# Shaping a Nanobody Against a DsrE Family Protein

The target is a DsrE family protein, or possibly a single domain of one.

Target sequence: MVNAAIVILAGTESHADTGRLVNGLEAAKEFAENDEDELELIFDGAGTQWVEELEDEDHDYHDLYESVQDEAAVCDYCAGAFGVDDAVEDQGLVRIDENEGHPSVRSMVDDDYEIITF

Starting nanobody sequence: QVQLVESGGGMVQPGGSLRLSCAASGFLFITYAMSWVRRAPGKGPEWVSVIEASDDTTSYADSVEGRFTISRDNAKNTLYLQMNSLKPEDTALYYCARSKKMDPDDFDYWGQGTQVTVSS

Folding the sequences together gives this model.
Amino acid sequence: MVNAAIVILAGTESHADTGRLVNGLEAAKEFAENDEDELELIFDGAGTQWVEELEDEDHDYHDLYESVQDEAAVCDYCAGAFGVDDAVEDQGLVRIDENEGHPSVRSMVDDDYEIITF
Amino acid sequence: QVQLVESGGGMVQPGGSLRLSCAASGFLFITYAMSWVRRAPGKGPEWVSVIEASDDTTSYADSVEGRFTISRDNAKNTLYLQMNSLKPEDTALYYCARSKKMDPDDFDYWGQGTQVTVSS
Repeated sequence: MVNAAIVILAGTESHADTGRLVNGLEAAKEFAENDEDELELIFDGAGTQWVEELEDEDHDYHDLYESVQDEAAVCDYCAGAFGVDDAVEDQGLVRIDENEGHPSVRSMVDDDYEIITF
Repeated sequence: QVQLVESGGGMVQPGGSLRLSCAASGFLFITYAMSWVRRAPGKGPEWVSVIEASDDTTSYADSVEGRFTISRDNAKNTLYLQMNSLKPEDTALYYCARSKKMDPDDFDYWGQGTQVTVSS
């Protein structure tokens, strides 16, 4: 039984960034498939842009995203800063604002989450 | 481990009020929609109310709308149900339930419940 927070920080601008996204989503999927685990999948910083890009059904990783989309949340401040409010709202994604508009890393540590950034 | 612990139930006369609490721990409370569900004697579960994550949008069953108010305090990881104008029909075991993300009708964790008894 593990509490895991997978935090996607990588932006959308390079192949390397895409590689980080994919590894993060695959890790999230592994936790999601274990019913005893608690998973948070958080798109933060420039990583919030992925929720808009991955909506495209023709994107190579759309299906992977869809498989974990139910687990996803976004940084509230960053969704605004990176211009993805509409995509977040259209998908019904949870917005986390606990720490001045951002996710609270300390709260996750206090709840024994392993925090893994990509 | 996810834990949901309800409290605040008791015996009350018709027309009275009670406030239920649900202490949540072991998960990131703010990211989940939370519900109250009740089970009257000899009946199956009946959904009472939900409060959404993020925007705190609330919905109520017709039988309680206008009398019950759901709320949450994310700083204290606590869900509340303020029950006013209580009727004998509200007698039930009241459960706090966590919804699966993006599916508020599908609950993955329940508390053990707190008994509310409304009798004249």

The site on the target includes a strand bearing Glu38, Leu39 and Glu40, a loop running from Val94 to Glu98, and the helical residues Asp70, Glu71, Met108 and Asp111. Met1, Asp35 and Tyr113 lie in other loops. The surface thus mixes acidic and hydrophobic side chains.

Numbering is sequential along each chain and follows no antibody scheme. All structures and binding outcomes here are computed predictions, not measurements. Every edit is made to the nanobody, and each variant is built from and compared with the working design, the best one so far.

## CDR contacts with the strand and loop

The variant T31R+S54Y+R98N alters all three CDRs. In the starting nanobody, Thr31 of CDR1 hydrogen-bonds to the target's Glu40 and rests against Val94 and Ile96. Ser54 of CDR2 hydrogen-bonds to the backbone of target Arg95, and Arg98 of CDR3 forms a salt bridge with target Glu38. Versus the starting design, this variant is probably a far weaker binder. No reliable bound arrangement emerges, and the result alone cannot say which edit is responsible.

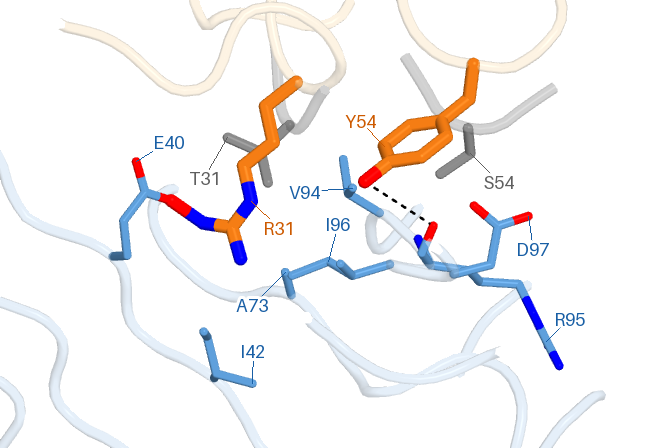
T31R and S54Y near target Glu40 and Val94 through Asp97, with old side chains gray, new ones orange and target residues blue. Only one of the repeated predictions is pictured each time, with dashes for its possible hydrogen bonds; the text counts only contacts that most of the models share.

S54G removes the CDR2 hydroxyl that reaches the backbone of target Arg95. We would expect binding to be stronger than the starting design's, and S54G enters the working design. Gly54 only brushes target Val94. The hydrogen bond appears dispensable, and glycine's backbone freedom may let the loop settle more comfortably.

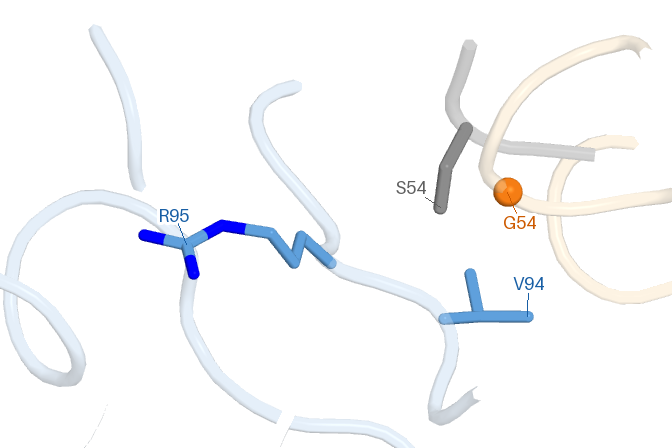
S54G beside target Val94 and Arg95.

R98N, now on its own, puts a short neutral amide in place of the arginine paired with target Glu38. In silico, it looks like a large downgrade. Asn98 makes no lasting contact. Elsewhere, binder Lys101 loses its salt bridge to target Glu40, and binder Leu28 its backbone hydrogen bond to target Tyr113. New links from binder Lys100 to Glu40 and binder Tyr109 to Glu38 do not compensate, suggesting that Arg98 helps position the wider interface.

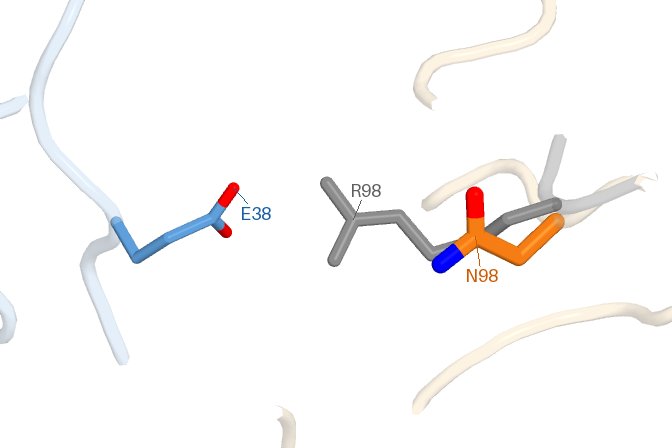
R98N beside target Glu38.

## Along CDR3

M102T shortens a CDR3 side chain that lies against target Asp70. With it in place, the target is predicted to be engaged better than by the working design, and the edit is kept. Thr102 only grazes target Asp70 and Glu71. A small polar residue may suit this acidic patch better than a long hydrophobic one.

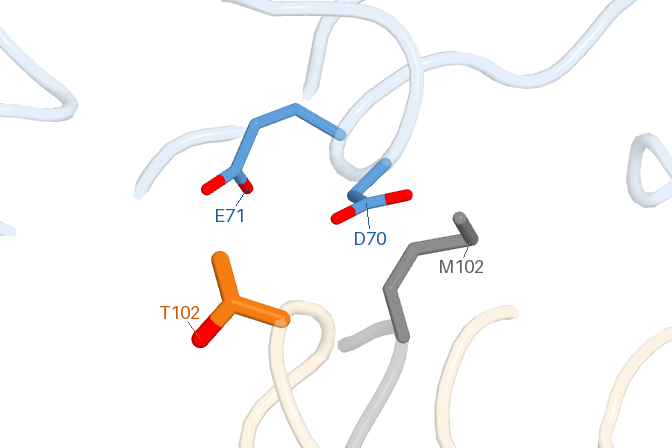
M102T near target Asp70 and Glu71, with the old binder laid onto the new pose.

K100R exchanges one positive residue for another where the lysine has no regular target partner. Modelled binding resembles that of the working design, which keeps its lysine. Arg100 just reaches target Asp35, apparently too lightly to matter.

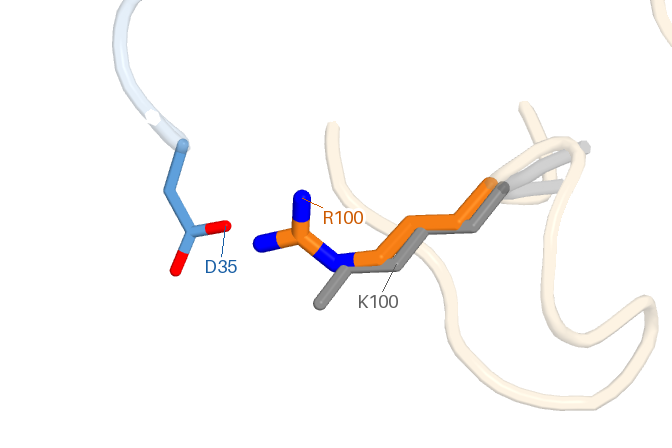
K100R beside target Asp35.

D105F replaces a CDR3 aspartate, also without a lasting target contact, with an aromatic residue. Versus the working design, this is probably an equally good binder, and it is not adopted. Phe105 finds no partner either, which may be why so drastic a chemical change has little effect.

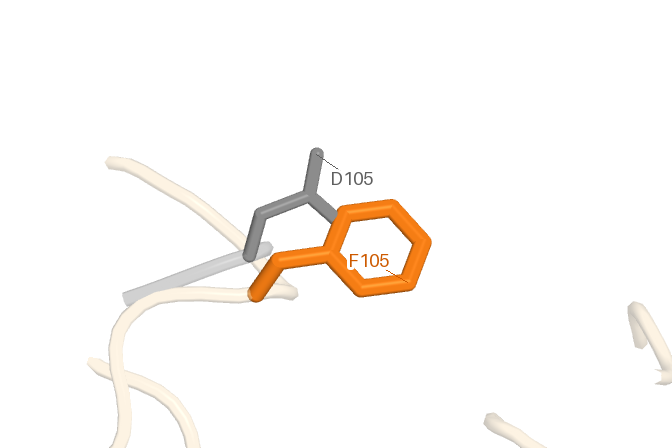
D105F, with no target residue close enough to be drawn.

K101N alters the lysine that forms a salt bridge with target Glu40 and leans on Glu71. We would expect binding to be much weaker than the working design's. Asn101 holds neither contact, presumably because it lacks both the charge and the reach.

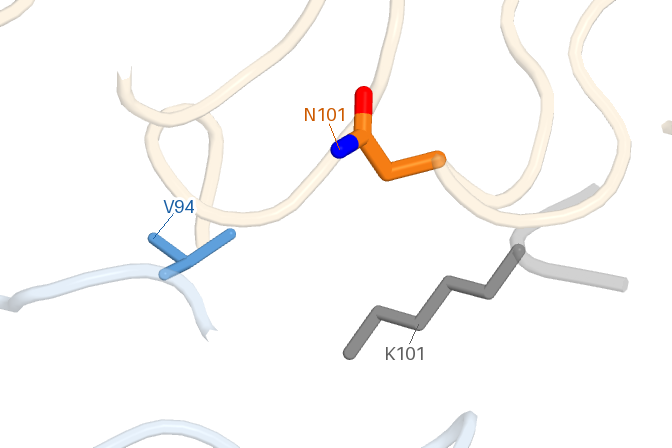
K101N with target Val94, the old binder laid onto the new pose.

## Around the acidic strand

F27Y+T31Q+Y109P spans CDR1 and CDR3. Binder Phe27 lightly touches target Glu38, Asp111 and Tyr113; Thr31 hydrogen-bonds to target Glu40 and sits against Ile96; and Tyr109 skims target Glu38. Computationally, the combination looks like a severe downgrade. The model cannot place this variant with confidence, so there are no contacts to explain the loss.

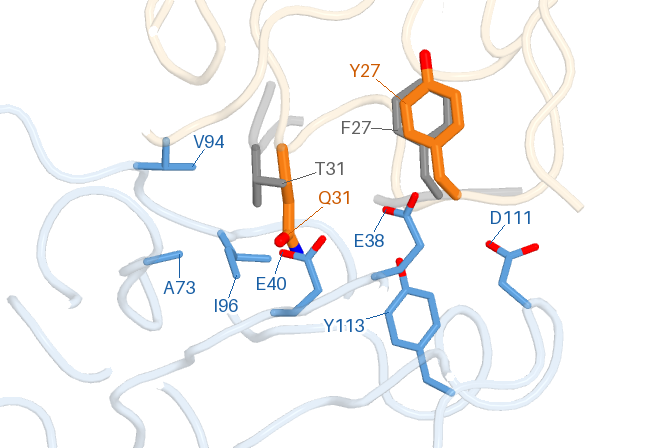
T31Q and F27Y among target residues including Glu38, Glu40, Ile96 and Tyr113.

K101Y offers an aromatic ring in place of the lysine that meets target Glu40 and Glu71. With this edit, the target is predicted to be engaged far worse than by the working design, and no dependable pose is found. Since both a small and a large neutral residue fare badly here, the positive charge is probably what matters.

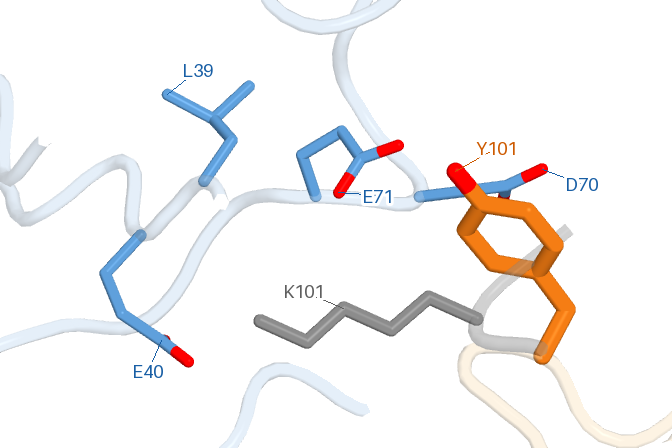
K101Y laid onto the earlier design's pose, near target Leu39, Glu40, Asp70 and Glu71.

I30S+G54S+T102Q changes CDR1's Ile30, which nestles against target Ile96 and Glu98. It also changes Gly54, in slight contact with target Val94, and Thr102, at the fringe of target Asp70 and Glu71. Predicted binding trails that of the working design by a wide margin. Ser30 hydrogen-bonds to Glu98 and Gln102 to Glu71, Ser54 brushes target Gly92 through Val94, and binder Thr31 gains contact with Val94. The new hydrogen bonds may not repay the lost hydrophobic packing, but the variant also reverses S54G, so no single edit can be blamed.

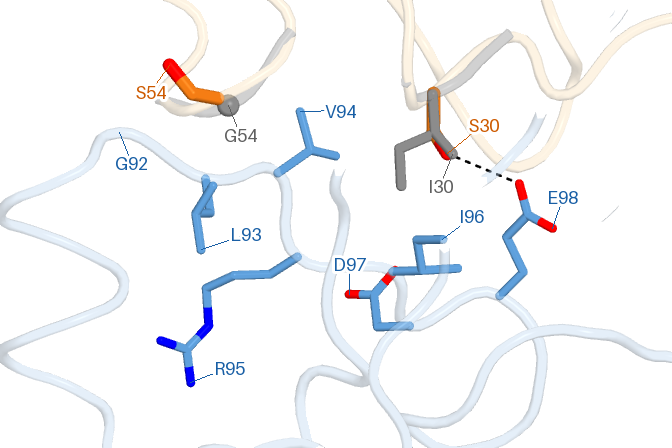
I30S and G54S along target Gly92 through Glu98.

Y32E replaces a CDR1 tyrosine in glancing contact with target Glu38, Leu39 and Glu40. Versus the working design, the variant is probably a much weaker binder. Glu32 sits close to both target glutamates, making charge repulsion the likely cause. Even a residue with little direct contact feels the charges around it.

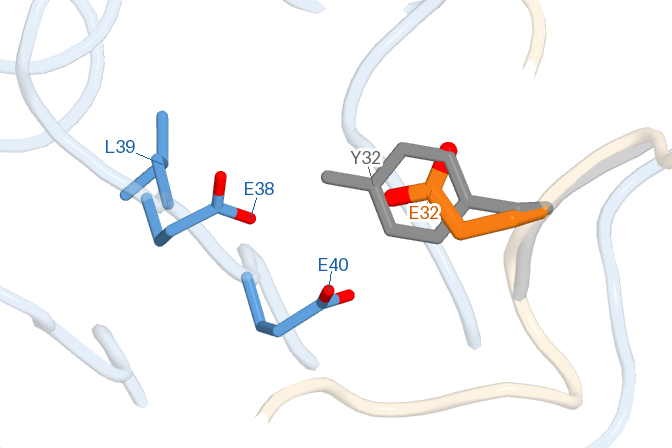
Y32E facing target Glu38, Leu39 and Glu40.

T31L removes the threonine that hydrogen-bonds to target Glu40 and fits against both it and Ile96. We would expect binding to be far weaker than the working design's. Leu31 presses against Glu40, Val94 and Ile96, but its side chain cannot hydrogen-bond. Binder Tyr32 bonds to Glu40 instead, binder Gln1 and Leu28 gain packing with target Met1 and Tyr113 respectively, and binder Ile30 loses Ile96. The added contacts seemingly cannot replace the small hydroxyl-bearing residue and the fit it allows.

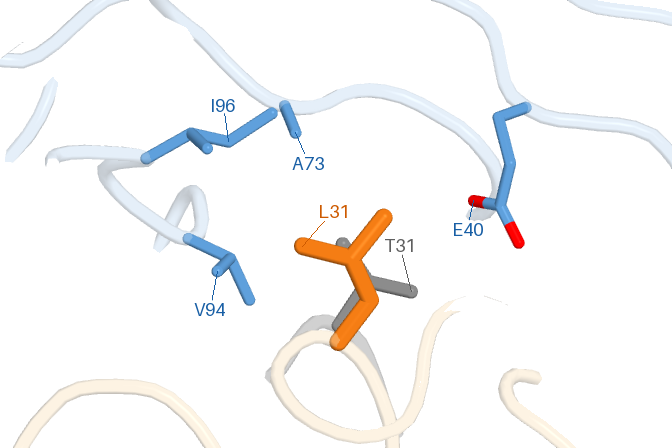
T31L among target Glu40, Ala73, Val94 and Ile96.

## CDR1 packing and the flanks of CDR3

L28V+S99A+K100R trims CDR1's Leu28, which lies against target Glu40 and Met108, and changes two CDR3 residues that have no consistent target contact. Predicted binding surpasses that of the working design, and all three edits are carried forward. Val28 keeps the leucine's partners and adds target Tyr113, Ala99 remains unengaged, and Arg100 grazes target Asp35. K100R alone made little difference, so a closer fit at position 28 or an indirect effect of Ala99 is plausible, but neither is isolated.

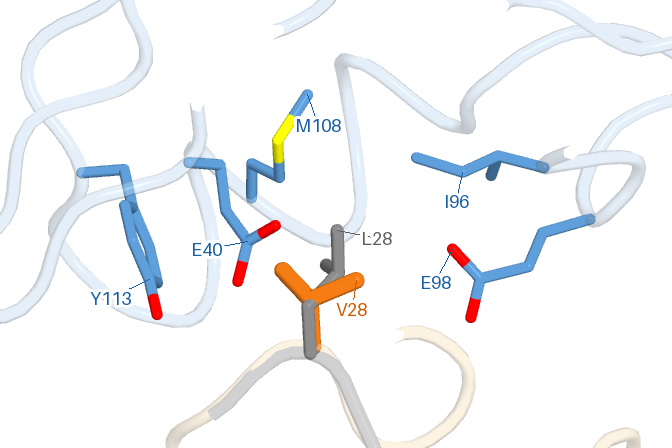
L28V among target Glu40, Ile96, Glu98, Met108 and Tyr113.

R98H substitutes histidine for the arginine that bridges to target Glu38. In silico, this looks like a major downgrade. His98 scarcely reaches Glu38, although binder Tyr32 now hydrogen-bonds to it, and binder Arg100 settles against target Asp35 and bonds to its backbone. Histidine is short and mostly uncharged at neutral pH, so this result, like R98N, points to a need for the salt bridge.

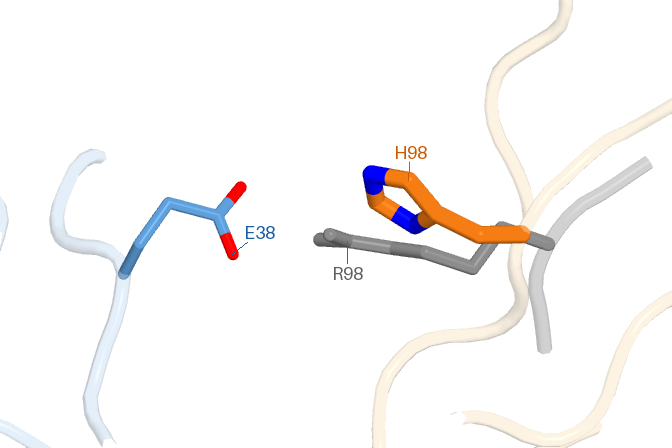
R98H beside target Glu38.

I30Y enlarges the CDR1 residue resting on target Ile96 and Glu98. With it in place, the modelled engagement of the target is much poorer than the working design's. Tyr30 retains both partners and adds a hydrogen bond to Glu98, while binder Tyr32 gains one to target Glu38. These contacts do not explain the loss.

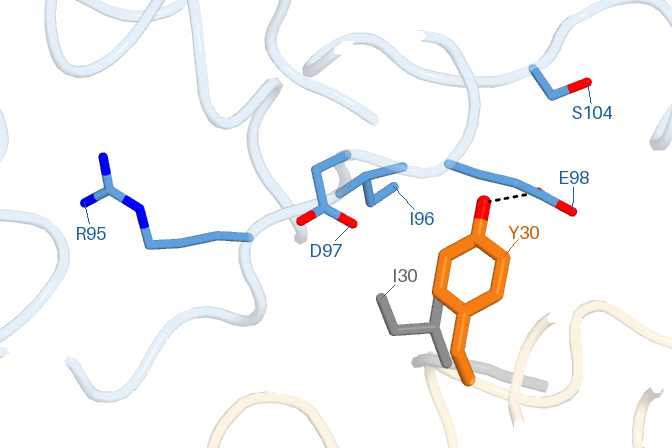
I30Y near target Arg95 through Glu98 and Ser104.

V28I adds a carbon to the valine seated against target Glu40, Met108 and Tyr113. Predicted binding trails that of the working design. Ile28 keeps Glu40 and Met108 but loses Tyr113. Valine also gained this contact when it replaced leucine, so the smaller side chain may fit the space better.

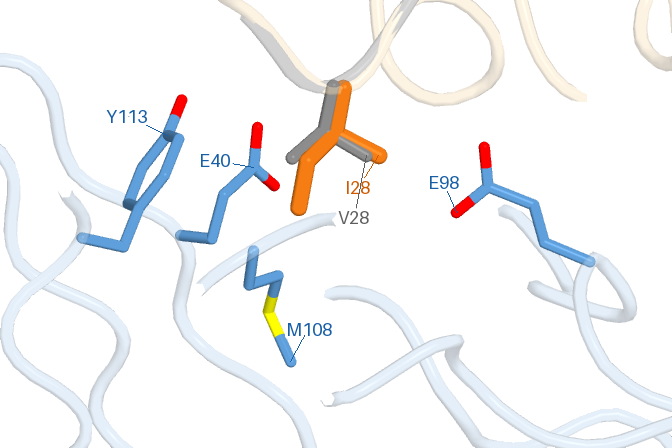
V28I among target Glu40, Glu98, Met108 and Tyr113.

Y109I replaces the CDR3 tyrosine that lightly meets target Met1 and Glu38. Versus the working design, this is probably an equally good binder, and the tyrosine stays. Ile109 has no persistent target contact, suggesting that those light touches contribute little.

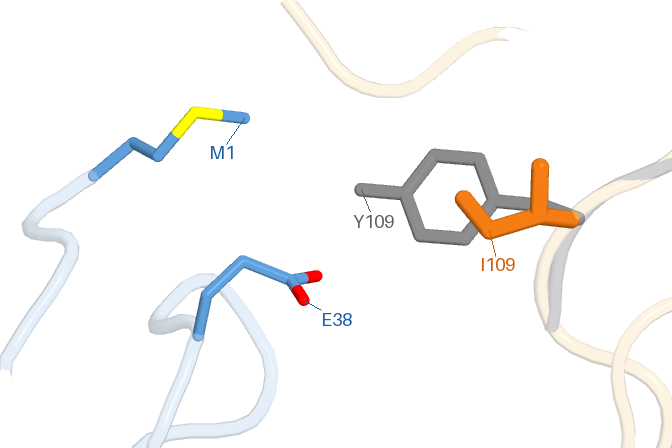
Y109I near target Met1 and Glu38.

## The whole interface

The best design overall carries L28V+S54G+S99A+K100R+M102T. It is predicted to bind far better than the starting nanobody, and its interface is modelled with confidence.

Final sequence: QVQLVESGGGMVQPGGSLRLSCAASGFVFITYAMSWVRRAPGKGPEWVSVIEAGDDTTSYADSVEGRFTISRDNAKNTLYLQMNSLKPEDTALYYCARARKTDPDDFDYWGQGTQVTVSS

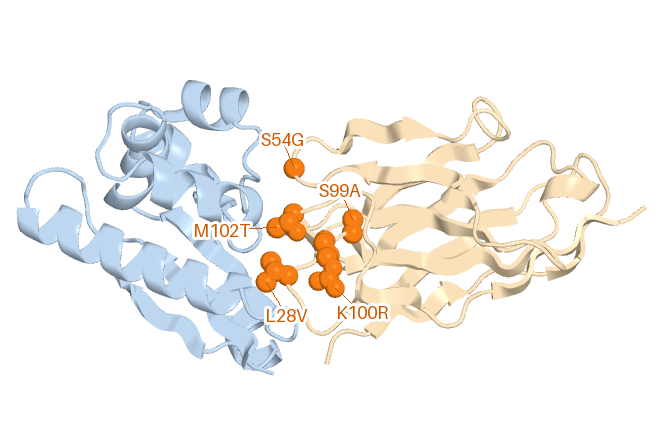
The final complex, with the target pale blue, the binder pale orange and side chains that differ from the start as orange spheres.

The predictions favor long, positive side chains opposite the target's acidic strand: binder Arg98 for Glu38 and binder Lys101 for Glu40. In CDR1 they favor a small hydrogen-bonding threonine at position 31, also directed at Glu40. They also favor aliphatic packing nearby, with valine at 28 against target Met108 and Tyr113, and isoleucine at 30 against target Ile96 and Glu98. At the binder's margins, small residues are preferred, glycine at 54 and threonine at 102, while positions 100, 105 and 109 tolerate the single edits tried.

The changes to avoid are neutralizing binder position 98 or 101, placing an acid at 32, and adding bulk at 28, 30 or 31. Extra contacts are a poor guide by themselves, since several variants gain hydrogen bonds and are still predicted to bind far more weakly.